Side-chain swaps in a minibinder for NTF2-related export protein

The target is NTF2-related export protein from Baetidae.

Target sequence: MNKSQRDKNDLACQAADEFCKLYYECMDKTRHLINKLYLDSGLMVYNGTGVSGKDNIQKFIAELPATSHTISSLDAQPISEFAVGQQSTLTILIAGNVRIADRKPAYFVQDFTVTVHDSKWRIVSDCFRLQEPMT

Starting binder sequence: SPPVIREADVDLAGRRYTFEYDANDPLGFLLYLIAYIDENFEGDDADEAYDAAIDKFFELVFQRQ

Predicted structure:
């Protein structure tokens, strides 16, 4: 990996960190804005349930119990600008804990594919899965 | 980090506003903008303003480097 590509990877990780802070702030506290983070034709899979389109995603998320997310790890990987031209695509993998309603925290993993065009960030696809803690 | 106070111009529903913000806390600025929009805009104007605020947040995040 040359120096120019390493600099782009560093920026991708920094930007992904800020995106994820915003995402979970919306999910946990300002849910009526969550659809603005999705592409119109965005796709979501939530614990095996598929939802298509940002308006349907908004409705689905609005019906979920209250949540409180804590990120434990975040990995981000950009796709080369030669592959996507002037439009960037990021893949973001998150692992952490979520408190749902007043229940004890559960582990989760979440995977985003995000496009970035003219400083506008939009989720193309999203995959969320709850996991039981290992004992 | 100590705060680094800067000014940002934000077009909210067709009007230009100038806000002070901490350049080290772009999410905090966005949360302030959301609260401002909640209080001062309604309907389609509020919806447009939220889009602009979110776009400004990402603009500022890129400008940090």
């Amino acid at each position: 990996m040359n120096k120019s590509q390493r600099d782009k990877n560093d920026l991708a990780c920094q930007a992904a960190d800020e995106f994820c802070k915003l995402y979970y702030e919306c999910m946990d506290k300002t849910r009526h804005l969550i659809n603005k983070l999705y592409l119109d034709s965005g796709l979501m899979v939530y614990n095996g349930t598929g939802v298509s389109g940002k308006d349907n995603i908004q409705k689905f998320i609005a019906e979920l119990p209250a949540t409180s997310h804590t990120i434990s790890s975040l990995d981000a990987q950009p796709i080369s600008e030669f592959a996507v031209g002037q439009q960037s695509t990021l893949t973001i993998l998150i692992a952490g804990n979520v408190r749902i309603a007043d229940r004890k925290p559960a582990y989760f993993v979440q995977d985003f594919t995000v496009t970035v065009h003219d400083s506008k960030w939009r989720i193309v696809s999203d995959c969320f899965r709850l996991q039981e803690p290992m004992t | 980090s100590p705060p680094v106070i800067r000014e940002a111009d934000v077009d909210l529903a067709g009007r230009r506003y100038t806000f002070e913000y901490d350049a080290n806390d772009p999410l905090g600025f966005l949360l302030y903008l959301i609260a401002y929009i909640d209080e001062n805009f309604e309907g389609d104007d509020a919806d447009e303003a939220y889009d602009a605020a979110i776009d400004k947040f990402f603009e500022l995040v890129f400008q940090r480097q």

All structures and binding outcomes here are computed predictions, and none has been tested by experiment.

1. Q: How does the starting binder fare with p.Asp9Glu, p.Ile34Phe and p.Phe58Leu?
A: The calculation favors this design, making it the best design so far. In the binder's second helix, Leu58 keeps contact with target Phe19 and Trp121 but gives up Leu22, while binder Phe62 gains Phe19. The smaller leucine may let its neighbor settle in. Phe34, in the first helix, meets target Leu33 as isoleucine did, and strand position 9 has no lasting contact either way. All three swaps carry forward, with their separate effects unknown.

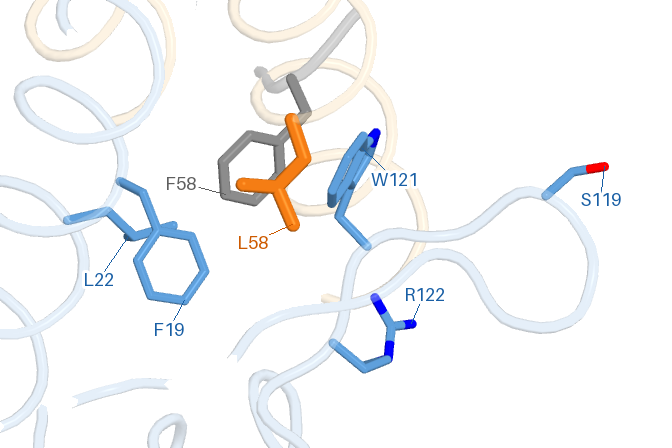
The p.Phe58Leu swap near target Phe19, Leu22 and Trp121, with the old side chain gray, the new one orange and target residues blue. Each close-up shows one of several predicted models, with close polar atoms joined by dashes; some don't hold up in repeat predictions, and the text doesn't count them.

2. Q: What do p.Asp47Gly, p.Asp51Phe and p.Phe57Val do to the best design so far?
A: They are predicted to impair binding severely, and the binder cannot be placed reliably. Both aspartates, in the second helix, formed salt bridges with target Lys36, and Phe57 lay against target Glu18 and Leu22. Losing the charge pairing and a large hydrophobic side chain together could explain the result.

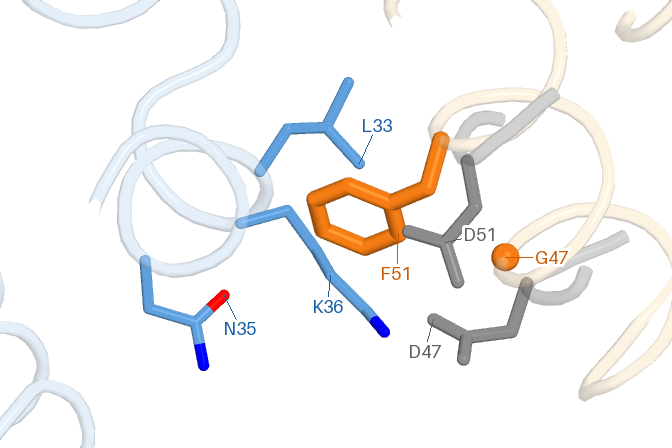
The p.Asp51Phe and p.Asp47Gly swaps near target Leu33, Asn35 and Lys36.

3. Q: What is the effect of p.Val61Ile alone?
A: Predicted binding is essentially unchanged, so the swap is not kept. Late in the second helix, valine touched target Glu18, and the longer isoleucine also reaches Phe19. There appears to be room for the extra carbon, but little reward.

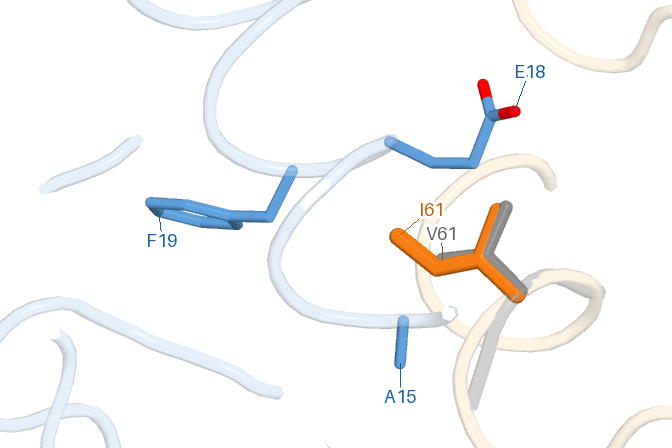
The p.Val61Ile swap near target Ala15, Glu18 and Phe19.

4. Q: How does p.Phe62Arg compare with the best design so far?
A: This design is expected to be a much weaker binder. Phe62, in the second helix, nestled among target Ala15, Phe19, Leu90 and Trp121, whereas arginine only grazes Val116. A salt bridge from binder Arg64 to target Glu18 appears but does not compensate. This lone swap suggests that the hydrophobic pocket needs filling and suits a charged side chain poorly.

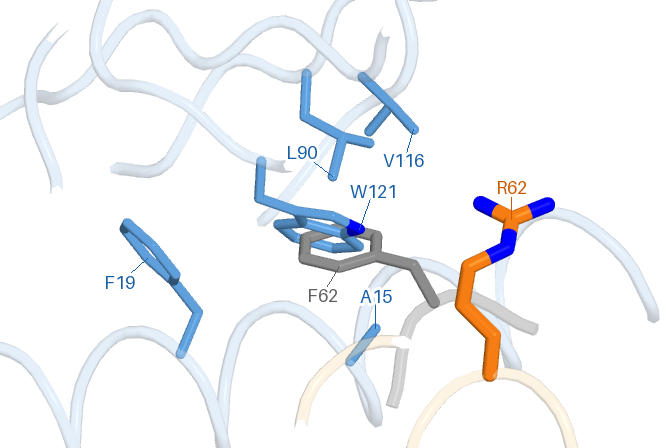
The p.Phe62Arg swap near target Ala15, Phe19, Leu90 and Trp121.

5. Q: What follows from p.Leu27Phe, p.Phe34Leu and p.Leu58Tyr?
A: The calculation disfavors the combination, and it is dropped. In the first helix, residue 27 trades target Leu22 for Glu25 while keeping Lys21, and residue 34 still meets target Leu33. Tyr58 touches target Leu22 and Trp121, but both it and binder Phe62 lose target Phe19. Poorer packing around Phe19 is a plausible cause, though no swap is tested alone.

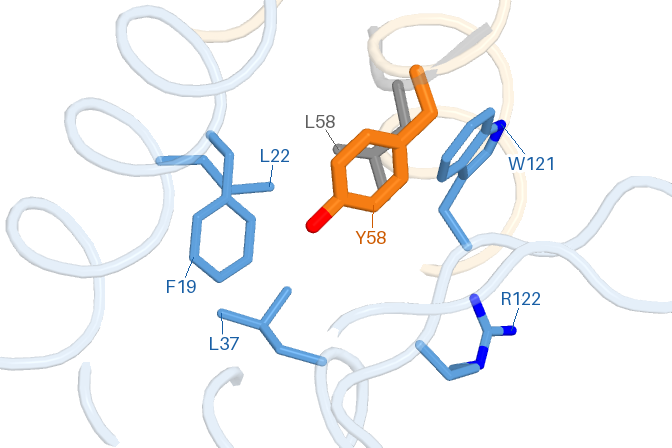
The p.Leu58Tyr swap near target Phe19, Leu22 and Trp121.

6. Q: What happens with p.Asp47Leu, p.Asp51Lys and p.Arg64Phe?
A: Binding is predicted to be greatly impaired, and no dependable binding arrangement emerges. Binder Arg64, in the terminal loop, only brushed target Leu11, so the aspartates are likelier suspects. Neither replacement can form a salt bridge with target Lys36, and Lys51 may repel it.

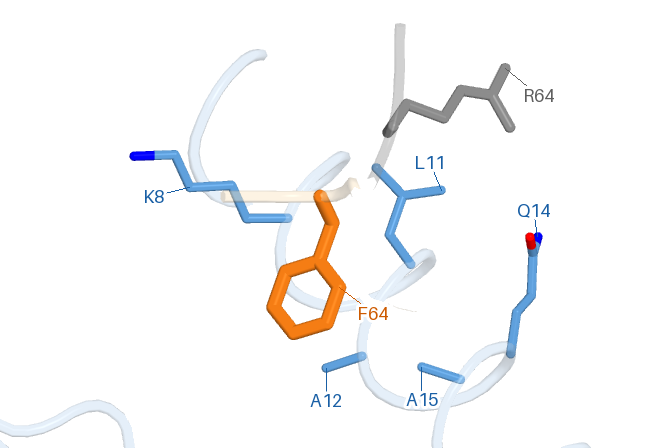
The p.Arg64Phe swap, overlaid on the earlier design's pose, near target Leu11, Gln14 and Ala15.

7. Q: How do p.Tyr50Asp, p.Asp55Ser and p.Phe62Arg fare together?
A: They are strongly disfavored by the calculation. The binder shifts, and Arg62 lies against target Leu11, outside the pocket. In the second helix, Asp50 gains a salt bridge to target Lys36 but loses tyrosine's contact with Leu33. Ser55 gives up salt bridges to target Lys120 and Arg122 for a hydrogen bond to the Ser119 backbone. Since p.Phe62Arg is costly alone, the other swaps are hard to judge.

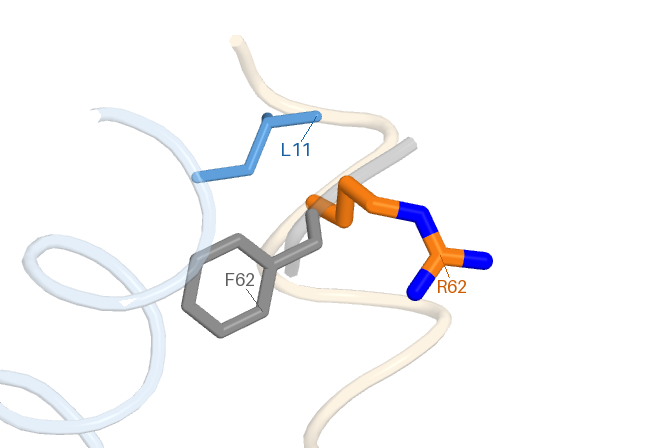
The p.Phe62Arg swap near target Leu11, with the old binder overlaid on the new pose.

8. Q: What does p.Leu30Val do by itself?
A: It is predicted to improve binding, and this becomes the best design so far. In the first helix, Leu30 rested on target Leu22, which valine hardly reaches. Binder Phe34 now contacts Leu22 as well as Leu33. Shortening one side chain may give the ring a helical turn away room to cover this hydrophobic patch.

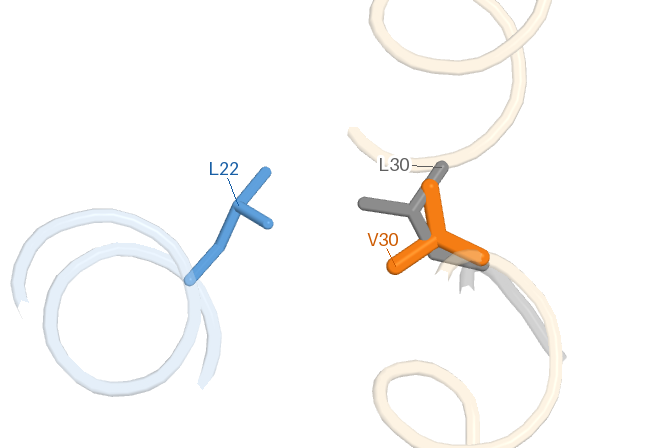
The p.Leu30Val swap near target Leu22.

9. Q: How does the design with p.Tyr50Trp, p.Phe57Trp and p.Arg64Trp compare?
A: A weaker binder is expected, so Val30 remains the latest addition. Trp50 keeps target Leu33 and Lys36, Trp57 adds Phe19 to Glu18 and Leu22, and Trp64 spreads over target Leu11, Ala15 and Trp121. These broader contacts do not explain the decline, but they show that touching more of the target need not help.

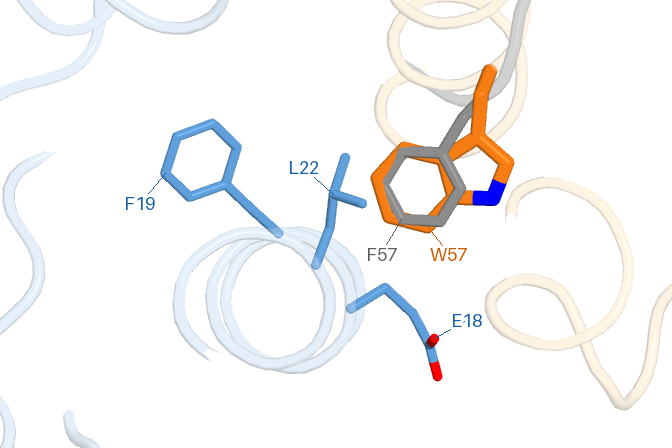
The p.Phe57Trp swap near target Glu18, Phe19 and Leu22.

10. Q: What comes of p.Asp55Gln, p.Phe57Leu and p.Leu58Ile?
A: The calculation heavily disfavors them. Neutral Gln55 touches target Ser119 and loses the salt bridges to Lys120 and Arg122. Leu57 retains target Glu18 and Leu22, but Ile58 leaves Phe19 and Trp121 for Ala15. Binder Asp51 also loses its salt bridge to target Lys36. Removing the charge at 55 may unsettle the second helix, although these swaps cannot be separated here.

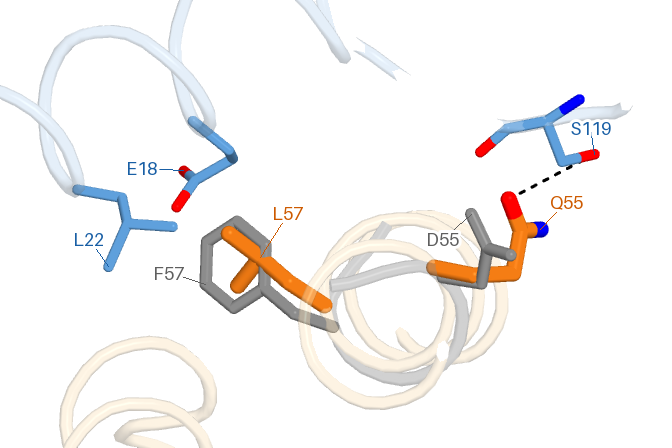
The p.Asp55Gln and p.Phe57Leu swaps near target Glu18, Leu22 and Ser119, with the old binder overlaid on the new pose.

11. Q: What is the effect of p.Val61His alone?
A: Predicted binding is sharply impaired. Histidine touches target Glu18 just as valine did, and binder Ile54 gains target Leu37, so the contacts offer no clear explanation. Since isoleucine is tolerated, a polar ring may fit poorly at a spot bordering target Phe19.

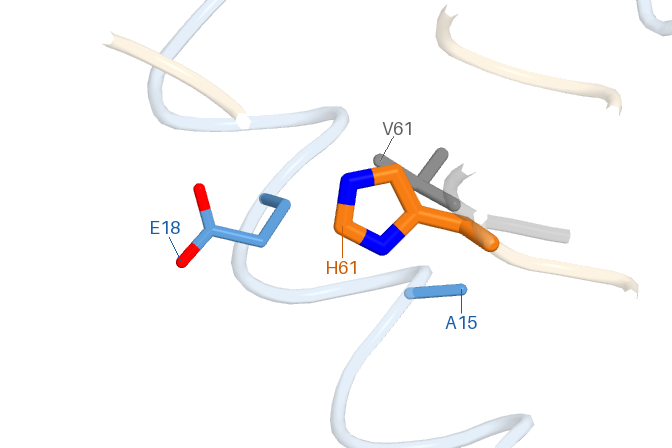
The p.Val61His swap near target Ala15 and Glu18.

12. Q: How does the binder respond to p.Phe34Val, p.Asp51Trp and p.Phe62Tyr?
A: It is expected to bind far more weakly. Val34 keeps target Leu33 but loses Leu22, and Trp51 lies against target Lys36 and Arg122 without a salt bridge. Tyr62 merely skims target Ala15, losing Phe19, Leu90 and Trp121. The pocket may have no place for tyrosine's hydroxyl, though the other swaps could contribute.

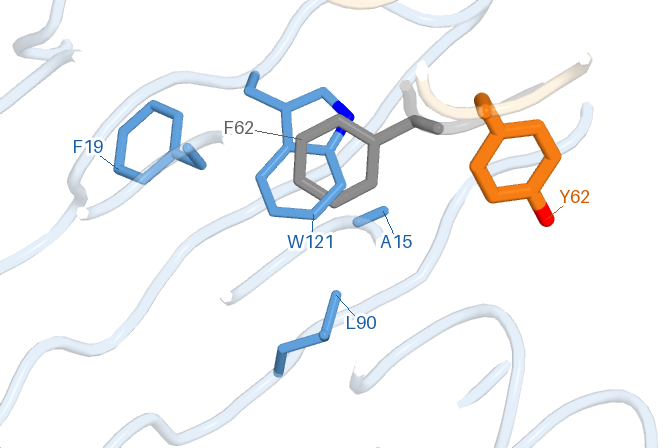
The p.Phe62Tyr swap near target Ala15, Phe19, Leu90 and Trp121.

13. Q: What results from p.Phe34Tyr, p.Asp47Ser and p.Phe62Ser?
A: This design is strongly disfavored by the calculation. The binder moves, Tyr34 loses target Leu33, and neither Ser47 nor Asp51 forms a salt bridge with target Lys36. Ser62 hydrogen-bonds to the backbone of target Ser119 and touches Trp121, but misses Ala15, Phe19 and Leu90. Binder Asp25 also comes near the like-charged target Glu18. Weakening both the pocket contact and the lysine pairing probably permits the shift.

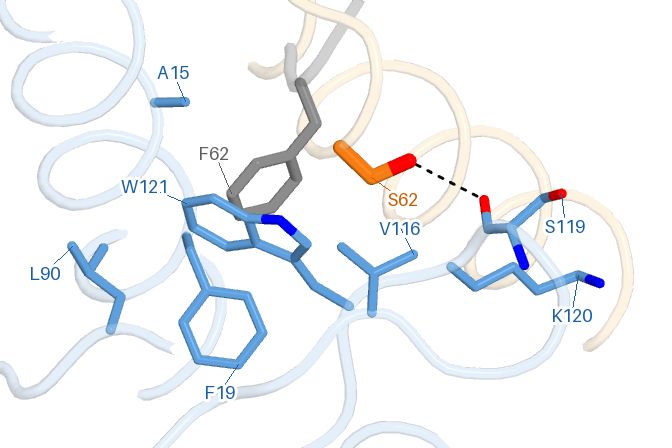
The p.Phe62Ser swap near target Phe19, Leu90, Ser119 and Trp121.

14. Q: How do p.Val10Ile, p.Asp51Gln and p.Val61Ile fare together?
A: A stronger binder is expected, and all three enter the best design so far. Gln51 replaces the salt bridge to target Lys36 with a hydrogen bond to its backbone. Binder Asp47 loses its own bond to that backbone but keeps its salt bridge, while Asp55 retains a salt bridge only to target Arg122. Ile61 again reaches target Phe19, and strand position 10 has no persistent contact before or after. As p.Val61Ile made no difference earlier, Gln51 is a plausible contributor, but its effect is not isolated.

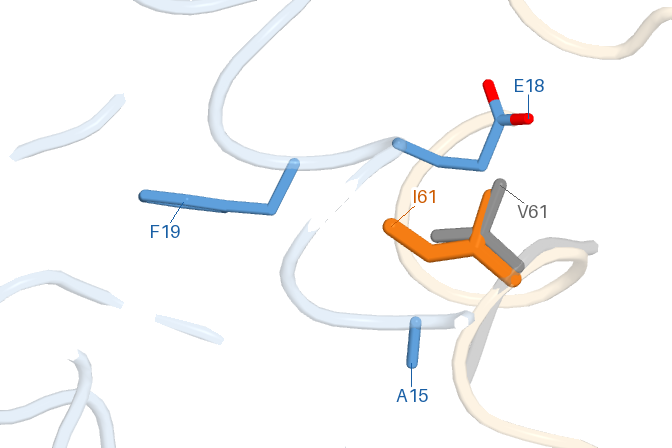
The p.Val61Ile swap beside target Ala15, Glu18 and Phe19.

15. Q: What do p.Pro26Tyr, p.Phe34Val and p.Phe57Tyr do?
A: The calculation shows no real preference, and the swaps are left out. Tyr26, in the first helix, touches target Glu18 as proline did. Tyr57 keeps target Glu18 and Leu22 and adds a hydrogen bond to the Glu18 backbone, while Val34 loses Leu22. Gains and losses may cancel, or each may be small.

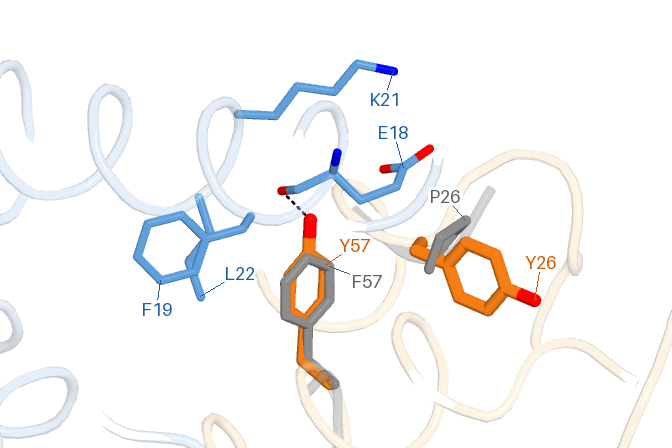
The p.Phe57Tyr and p.Pro26Tyr swaps near target Glu18, Lys21 and Leu22.

16. Q: What is the effect of p.Leu58Ile alone?
A: Expected binding stays about level, so Leu58 remains. Isoleucine meets target Phe19 and Trp121 as leucine does, and binder Phe57 gains Phe19. Either aliphatic shape seems to fit, suggesting that this swap was not by itself responsible for the decline in design 10.

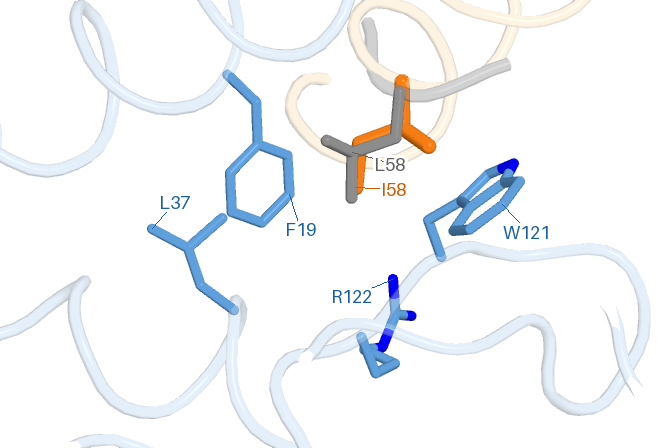
The p.Leu58Ile swap near target Phe19, Leu37 and Trp121.

17. Q: How does p.Leu31Tyr compare with the best design so far?
A: It is predicted to leave binding much the same and is not adopted. Both side chains reach from the first helix to target Glu25. New contacts elsewhere, including a salt bridge from binder Arg64 to target Glu18, bring no clear benefit. This polar part of the target seems to accept either residue.

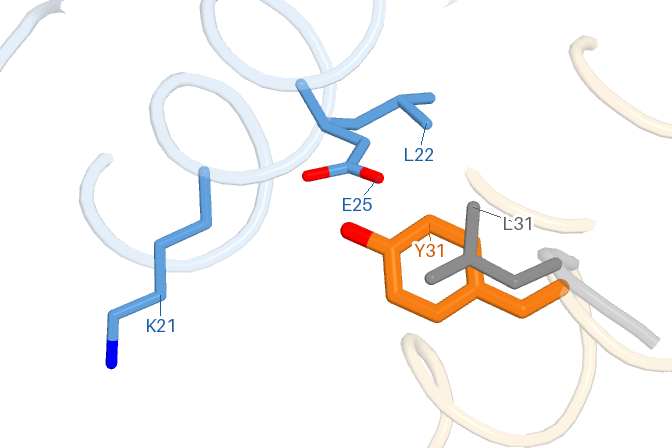
The p.Leu31Tyr swap near target Lys21, Leu22 and Glu25.

Design 14 is the best overall, carrying p.Asp9Glu, p.Val10Ile, p.Leu30Val, p.Ile34Phe, p.Asp51Gln, p.Phe58Leu and p.Val61Ile. It is expected to be a far stronger binder than the starting design, and its interface is modelled with confidence.

Final binder sequence: SPPVIREAEIDLAGRRYTFEYDANDPLGFVLYLFAYIDENFEGDDADEAYQAAIDKFLELIFQRQ

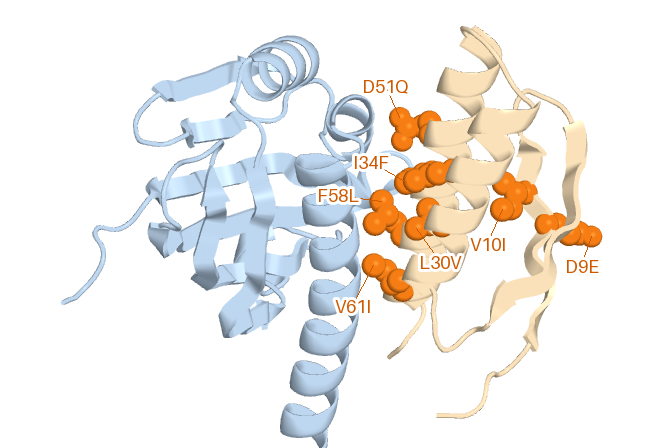
The whole final complex, with the target pale blue, the binder pale orange and side chains that differ from the start as orange spheres.

Against this target, the predictions favor hydrophobic packing from the binder's second helix, supported by polar contacts. Binder position 62 wants phenylalanine in the pocket around target Ala15, Leu90 and Trp121. Position 58 suits leucine or isoleucine against target Phe19 and Trp121, and position 61 suits valine or isoleucine. Binder Phe57, Ile54 and Phe34 cover target Leu22, with a small valine preferred to leucine at 30, while Phe34 and Tyr50 cover target Leu33.

The favored designs also keep binder Asp47 paired with target Lys36 and Asp55 with target Arg122, although neither aspartate was swapped alone. Position 51 accepts aspartate or glutamine, both able to bond with Lys36. The calculations argue most directly against arginine at 62 and histidine at 61. From combined swaps, they also caution against tyrosine or serine at 62, removing both acids facing Lys36, and adding several tryptophans at once.